# Minibinder variants against a Campylobacter antitoxin

The target is the antitoxin component of a Campylobacter toxin-antitoxin system, or possibly one domain of it. Its site is mostly helical, with a nonpolar patch of alanine, isoleucine and leucine bordered by charged and polar residues.

Target sequence: MFEKSSVERLKKISDKISSILNKCEDGVAQALADEDVLQPAIMMQFINIHALLKGLQESNDLQALAIFSKDEIRAINAIRNIASHEYERLNFELIEIAIKDYLPTLNQKITSALKPYRKGKSEG

Starting minibinder, 65 residues: MKVTPDQHRRMDEAFARLGPERRLQVLAILVEQMDESLASPPDDHAGKRAIDRRVEATIAEAEAD

Backbone model:
């Protein structure tokens, strides 16, 4: 059983992932090329995901943390650090791959892990 | 860190063959190397070249799978 605060953090992480994927619905490369609106919005959501994961790590809920592989944690940490740099000449191709190949899989893992908790939330 | 056009093509081809777990492993390593390159001092040319060699080795390993 996950702690109640962990369930809340996991739901928020899934919401942020869904926000990124929705912003990319017309094309991930196209969204990342929009320097005025979509690119900064996407990178901010990666920062938010990292903050939520850090809060989850600080709670020490090991069962909730087990949803995330070591490689996923490393990637989230590294992307957050990249997002804190000036974007003057970032190579967004790796961020594009993360959005296309990594985020949907992570989101499926999170939503599957949350299935036992949906009744208490979604019917309220 | 700069990924050459040849490295990009090789990575695309490798990712098309790799299973999702292996793609994630390779992606995590490359993103970490990019972070490390951005964090290194601008005048540490030897350090940046060493990171470039590790990037190439990572791509080559993914191709060998």
């Amino acid at each position: 059983m996950f702690e109640k605060s962990s369930v809340e953090r996991l739901k928020k992480i899934s919401d942020k992932i869904s926000s990124i994927l929705n912003k990319c619905e017309d094309g991930v490369a196209q969204a990342l090329a929009d320097e005025d609106v979509l690119q900064p919005a996407i990178m901010m959501q990666f920062i938010n995901i990292h903050a939520l994961l850090k809060g989850l790590q600080e709670s020490n809920d090991l069962q909730a943390l087990a949803i995330f592989s070591k490689d996923e944690i490393r990637a989230i940490n590294a992307i957050r650090n990249i997002a804190s740099h000036e974007y003057e000449r970032l190579n967004f191709e790796l961020i594009e791959i993360a959005i296309k190949d990594y985020l949907p899989t992570l989101n499926q893992k999170i939503t599957s892990a949350l299935k036992p908790y949906r009744k208490g939330k979604s019917e309220g | 860190m700069k990924v050459t056009p040849d490295q990009h093509r090789r990575m695309d081809e490798a990712f098309a063959r790799l299973g999702p777990e292996r793609r994630l492993q390779v992606l995590a390593i490359l993103v970490e190397q990019m972070d490390e390159s951005l964090a290194s001092p601008p005048d540490d040319h030897a350090g940046k070249r060493a990171i470039d060699r590790r990037v190439e080795a990572t791509i080559a390993e993914a191709e060998a799978d």

Structures and outcomes alike are computed, so statements about binding describe predicted interface quality, untested by experiment. Each step makes one binder mutation in the parent sequence, the best design so far, and is compared with it.

## Step 1: valine 31 to leucine

Changing valine 31 to leucine sends computed binding sharply up. From binder helix 2, valine touches the target's Ala78, Ile79 and Leu94; leucine keeps the latter two and trades Ala78 for Ala75. Its longer reach probably fills this hydrophobic patch better. Leu31 joins the parent sequence.

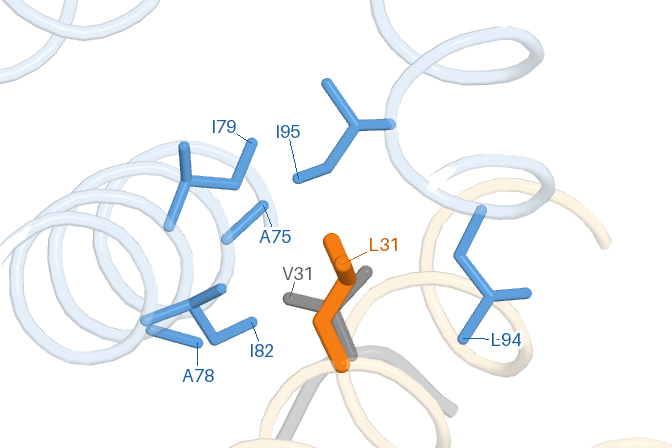
Valine 31 (gray) to leucine (orange), with target residues including Ala75, Ala78, Ile79 and Leu94 in blue. Each close-up shows one of several predicted models, with close polar atoms joined by dashes; the text follows the consensus of the predictions, so the two can differ.

## Step 2: methionine 11 to isoleucine

Methionine 11 to isoleucine underperforms in silico and is not kept. This helix 1 side chain shifts from the target's Leu94 to Ile97, which the binder's His8 now also touches. One nonpolar contact replaces another, leaving no clear reason for the decline.

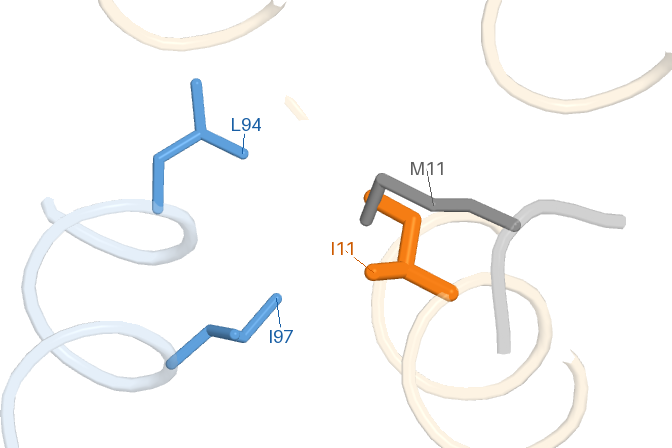
Methionine 11 to isoleucine, beside target Leu94 and Ile97.

## Step 3: isoleucine 29 to aspartate

With isoleucine 29 to aspartate, computed binding goes down steeply. Isoleucine, on helix 2, only grazes the target's Arg74, whereas aspartate forms a salt bridge with it. Some contacts appear elsewhere, but binder Met11 loses target Leu94 and binder Ala28 loses target Ala75. Those losses, or the cost of stripping water from a charge, may outweigh the bridge. The parent sequence stands.

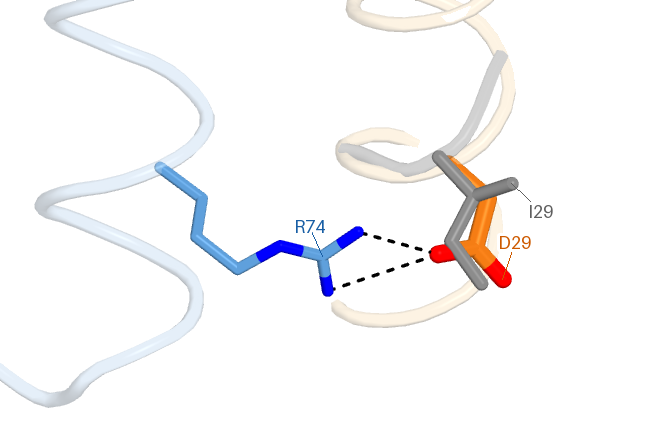
Isoleucine 29 to aspartate, beside target Arg74.

## Step 4: glutamine 25 to phenylalanine

Glutamine 25 to phenylalanine underperforms badly in silico. Glutamine, on helix 2, rests against the target's Asp71; with phenylalanine, the binder cannot be placed reliably. A bulky nonpolar ring is plausibly a poor neighbor for that carboxylate, and Gln25 stays.

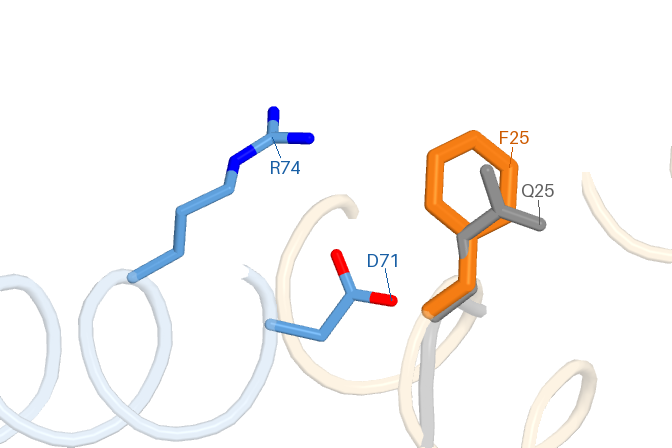
Glutamine 25 to phenylalanine, with target Asp71 and Arg74.

## Step 5: alanine 28 to tyrosine

With alanine 28 to tyrosine, computed binding goes far down. Alanine's methyl group lies against the target's Asp71 and Ala75, while the tyrosine variant has no dependable modelled arrangement. Binder helix 2 likely runs too close to the target here to admit a ring. Ala28 is retained.

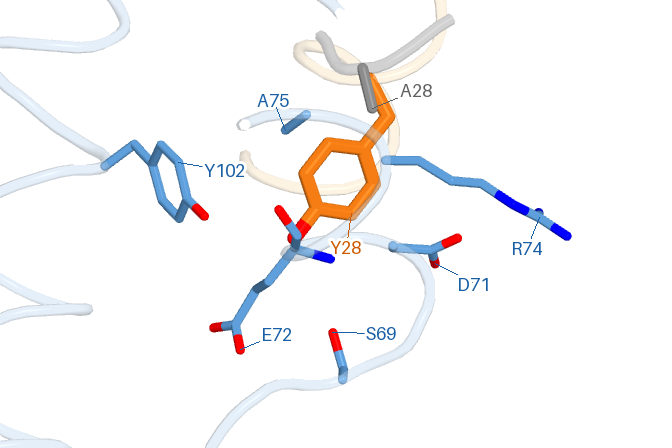
Alanine 28 to tyrosine, near target Asp71, Glu72, Arg74 and Ala75.

## Step 6: alanine 39 to isoleucine

Alanine 39 to isoleucine underperforms in silico by a wide margin and is dropped. Alanine, late in helix 2, just brushes the target's His85, and isoleucine leaves the binder's placement uncertain. Crowding is possible, but so faint a contact explains little.

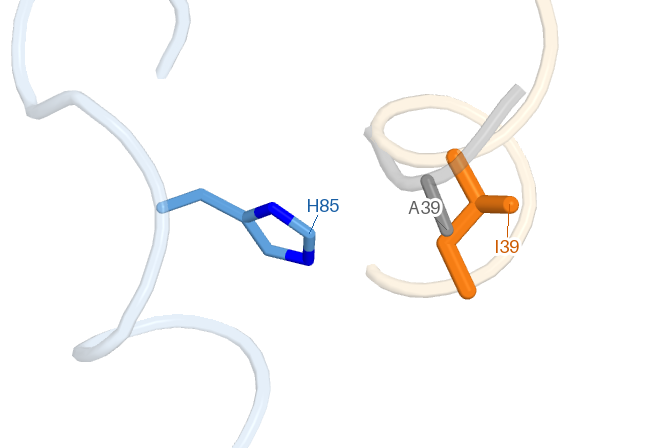
Alanine 39 to isoleucine, beside target His85.

## Step 7: methionine 11 to tryptophan

Mutating methionine 11 to tryptophan drives computed binding sharply down. The side chain leaves the target's Leu94 for Ile97, and binder Glu32 stops packing against target Arg74. The large indole may disturb how the binder's helices sit. The parent sequence is unchanged.

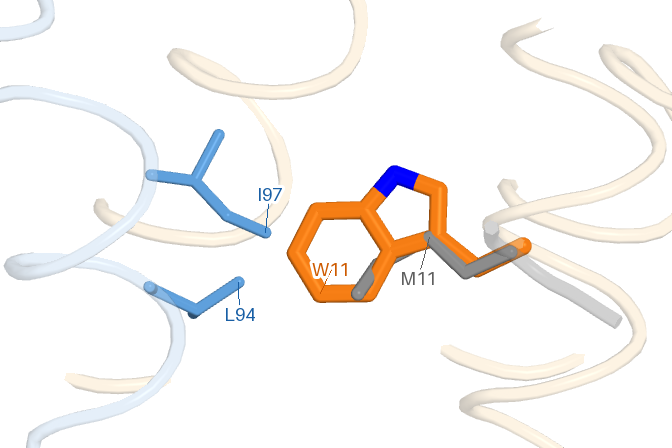
Methionine 11 to tryptophan, with target Leu94 and Ile97.

## Step 8: leucine 31 to isoleucine

Leucine 31 to isoleucine underperforms in silico. Isoleucine keeps the target's Ile79 and Leu94 but, like valine, touches Ala78 instead of Ala75. New contacts from binder Ala28 and Asp35 do not compensate. Valine and isoleucine both branch next to the backbone, which suggests that leucine's advantage lies in its shape or its greater liking for helices. Leu31 remains.

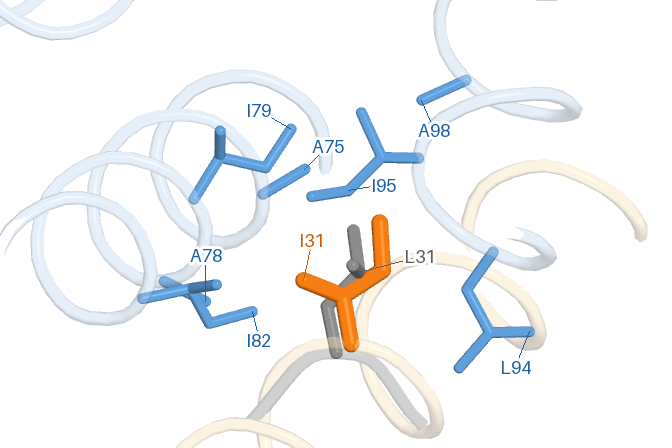
Leucine 31 to isoleucine, among target Ala75, Ala78, Ile79 and Leu94.

## Step 9: aspartate 35 to asparagine

For aspartate 35 to asparagine, computed binding holds about level. Both side chains reach from helix 2 to the target's Asn81, but the hydrogen bond moves from that residue to target His85. The exchange appears roughly even, and Asp35 stays.

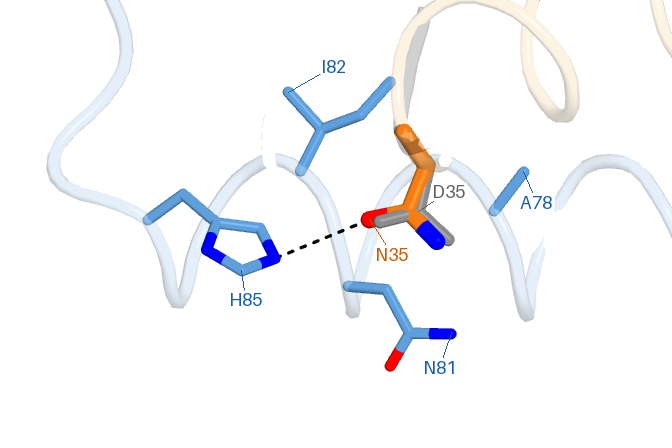
Aspartate 35 to asparagine, near target Asn81 and His85.

## Step 10: isoleucine 29 to threonine

Isoleucine 29 to threonine outperforms the parent sequence in silico. A glancing contact with the target's Arg74 becomes a hydrogen bond, and binder Ala28 also meets that arginine. Aspartate engaged it too, so the benefit may come from making a polar contact without adding charge or sacrificing packing. Thr29 is carried forward.

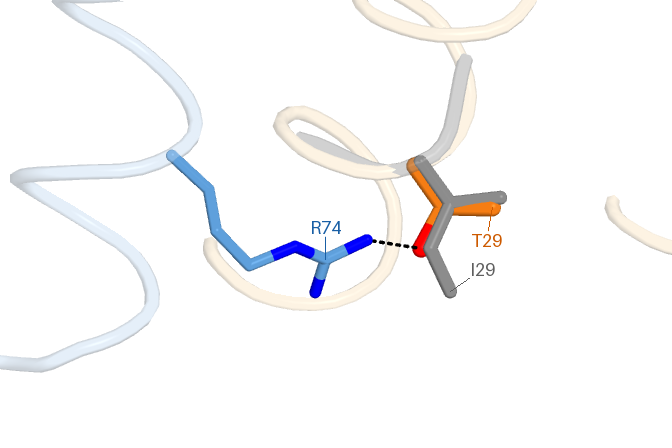
Isoleucine 29 to threonine, beside target Arg74.

## Step 11: methionine 11 to isoleucine

With Thr29 in place, methionine 11 to isoleucine makes computed binding go up, and it is kept. The side chain again swaps target Leu94 for Ile97. This time, binder Val3 gains a backbone hydrogen bond to target Asn91 and contact with Glu93, while binder Leu38 reaches target Arg89. The same mutation underperformed in step 2, so its value seems to depend on how the rest of the binder settles.

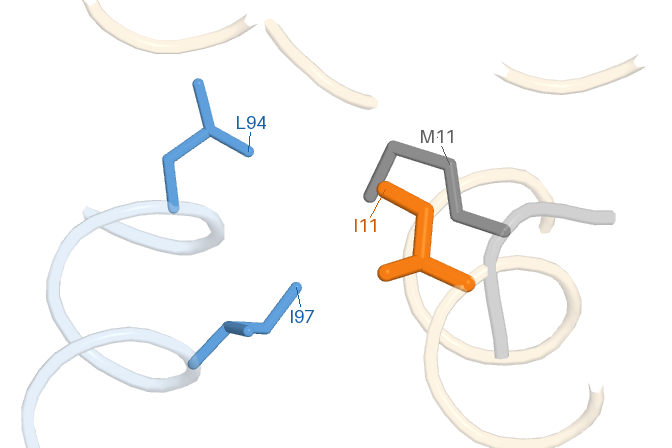
Methionine 11 to isoleucine, with target Leu94 and Ile97.

## Step 12: glutamate 32 to tryptophan

Glutamate 32 to tryptophan underperforms heavily in silico. Glutamate, on helix 2, forms a salt bridge with the target's Arg74. Tryptophan instead hydrogen bonds to that residue's backbone and lies across target Arg74, Asn77 and Ala78. The binder also loses hydrogen bonds from His8 and Thr29, and its Met34 parts from target Leu90. Broader packing apparently cannot replace the charge pair and these other contacts, so Glu32 stays.

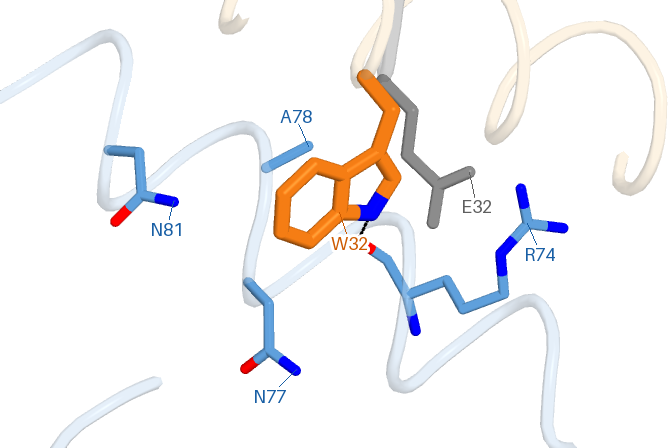
Glutamate 32 to tryptophan, with target Arg74, Asn77, Ala78 and Asn81.

## Step 13: histidine 8 to arginine

On changing histidine 8 to arginine, computed binding goes up. Histidine, on helix 1, hydrogen bonds to the target's Glu93; arginine forms salt bridges with both Glu93 and Glu96 and still touches Ile97. Matching this acidic pair probably outweighs repulsion from target Lys100 nearby. Binder Met1 and Lys2 also gain hydrogen bonds to the target backbone at Arg89 and Glu88, respectively. Arg8 enters the parent sequence.

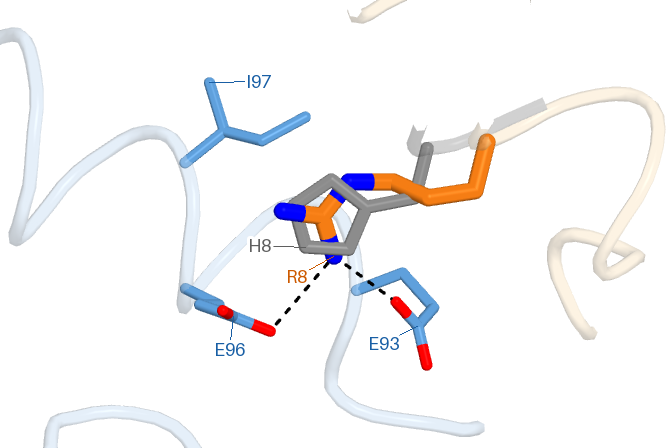
Histidine 8 to arginine, with target Glu93, Glu96 and Ile97.

## Step 14: valine 3 to arginine

Valine 3 to arginine takes computed binding far down and is discarded. Valine, in the N-terminal loop, nestles against the target's Glu93 and Leu94, which arginine hardly contacts. Despite gains elsewhere, binder Lys2 loses target Glu88 and Arg89, and binder Arg8 loses target Ile97. A compact nonpolar residue may be what seats this loop.

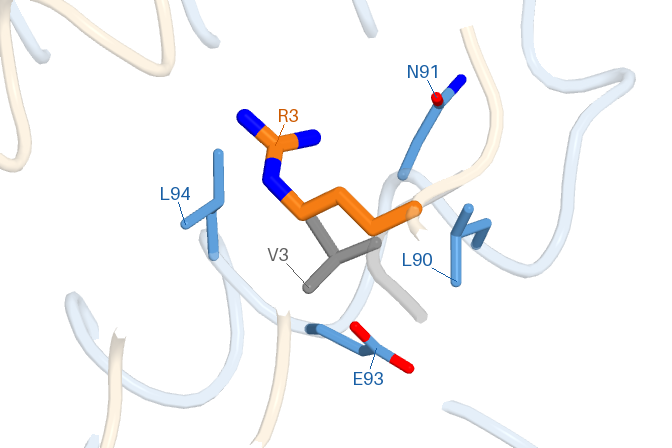
Valine 3 to arginine, with target Leu90, Asn91, Glu93 and Leu94.

## Step 15: proline 41 to aspartate

Proline 41 to aspartate performs about like the parent sequence in silico. Neither residue makes lasting contact with the target from this loop, which probably explains the tolerance. A new salt bridge between binder Arg23 and target Asp101 brings no evident benefit. Pro41 is retained.

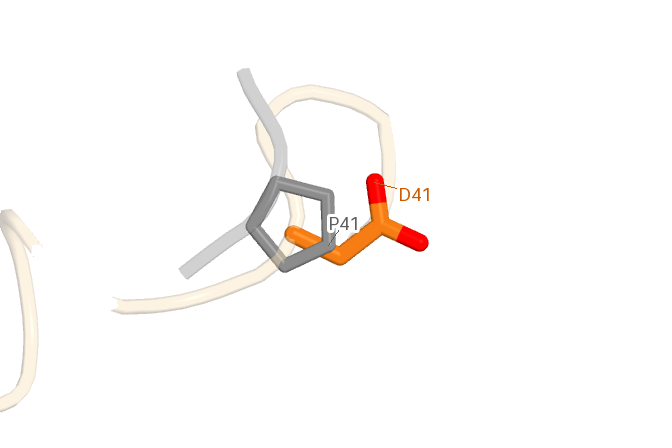
Proline 41 to aspartate, with no target residue near enough to draw.

## Step 16: methionine 34 to glutamine

Methionine 34 to glutamine leaves computed binding essentially unchanged. On helix 2, glutamine preserves contact with the target's Ile82 and Leu94, gives up Leu90 and hydrogen bonds to the backbone of Asn91. The polar gain may offset the lost packing. Met34 stays.

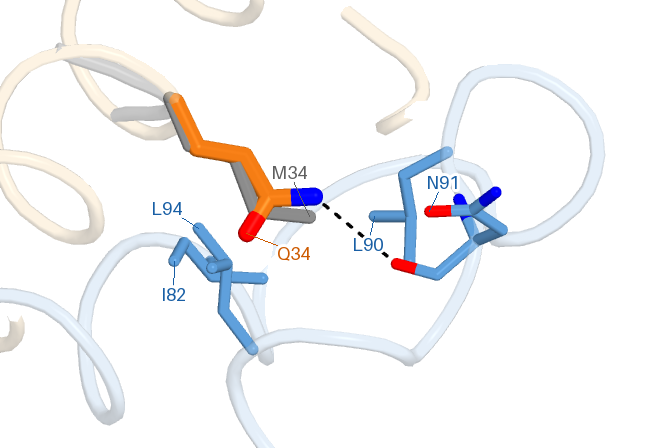
Methionine 34 to glutamine, with target Ile82, Leu90, Asn91 and Leu94.

## Combined mutations

The best design is the parent sequence from step 13, combining Arg8, Ile11, Thr29 and Leu31. It far outperforms the starting design in silico, and its interface is predicted with confidence.

Final sequence: MKVTPDQRRRIDEAFARLGPERRLQVLATLLEQMDESLASPPDDHAGKRAIDRRVEATIAEAEAD

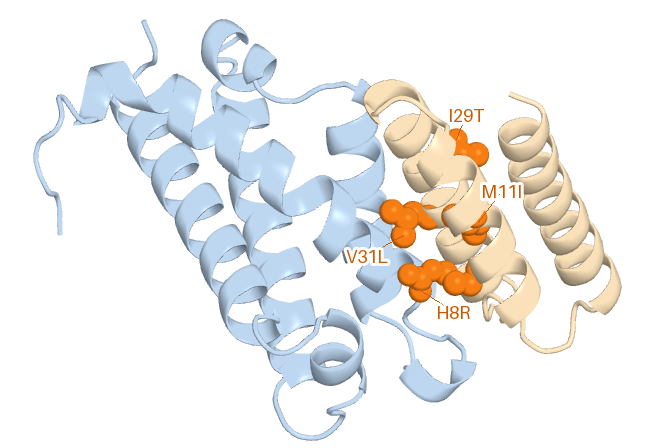
The final complex, with the target pale blue, the binder pale orange and side chains that differ from the start as orange spheres.

## What this target wants from a binder

The predictions favor a nonpolar face on binder helix 2, where Leu27, Leu30, Leu31, Met34 and Leu38 cover the target's patch around Ile79, Ile82, Leu94 and Ile97. Position 31 does best with leucine among the residues tried, while position 34 also accepts glutamine. Binder Phe15 and Leu24 extend the interface, although neither is varied here.

Around that patch, the predictions favor matched polar partners: binder Arg8 for target Glu93 and Glu96, and binder Thr29 and Glu32 for target Arg74. On the binder, position 35 takes aspartate or asparagine, position 3 suits compact valine, and isoleucine at 11 helps only in the background containing Thr29.

They disfavor the aromatic replacements tried at binder positions 11, 25, 28 and 32, along with isoleucine at 39, arginine at 3 and aspartate at 29. An added salt bridge or a larger side chain is no assurance of better computed binding, especially when neighboring contacts are lost.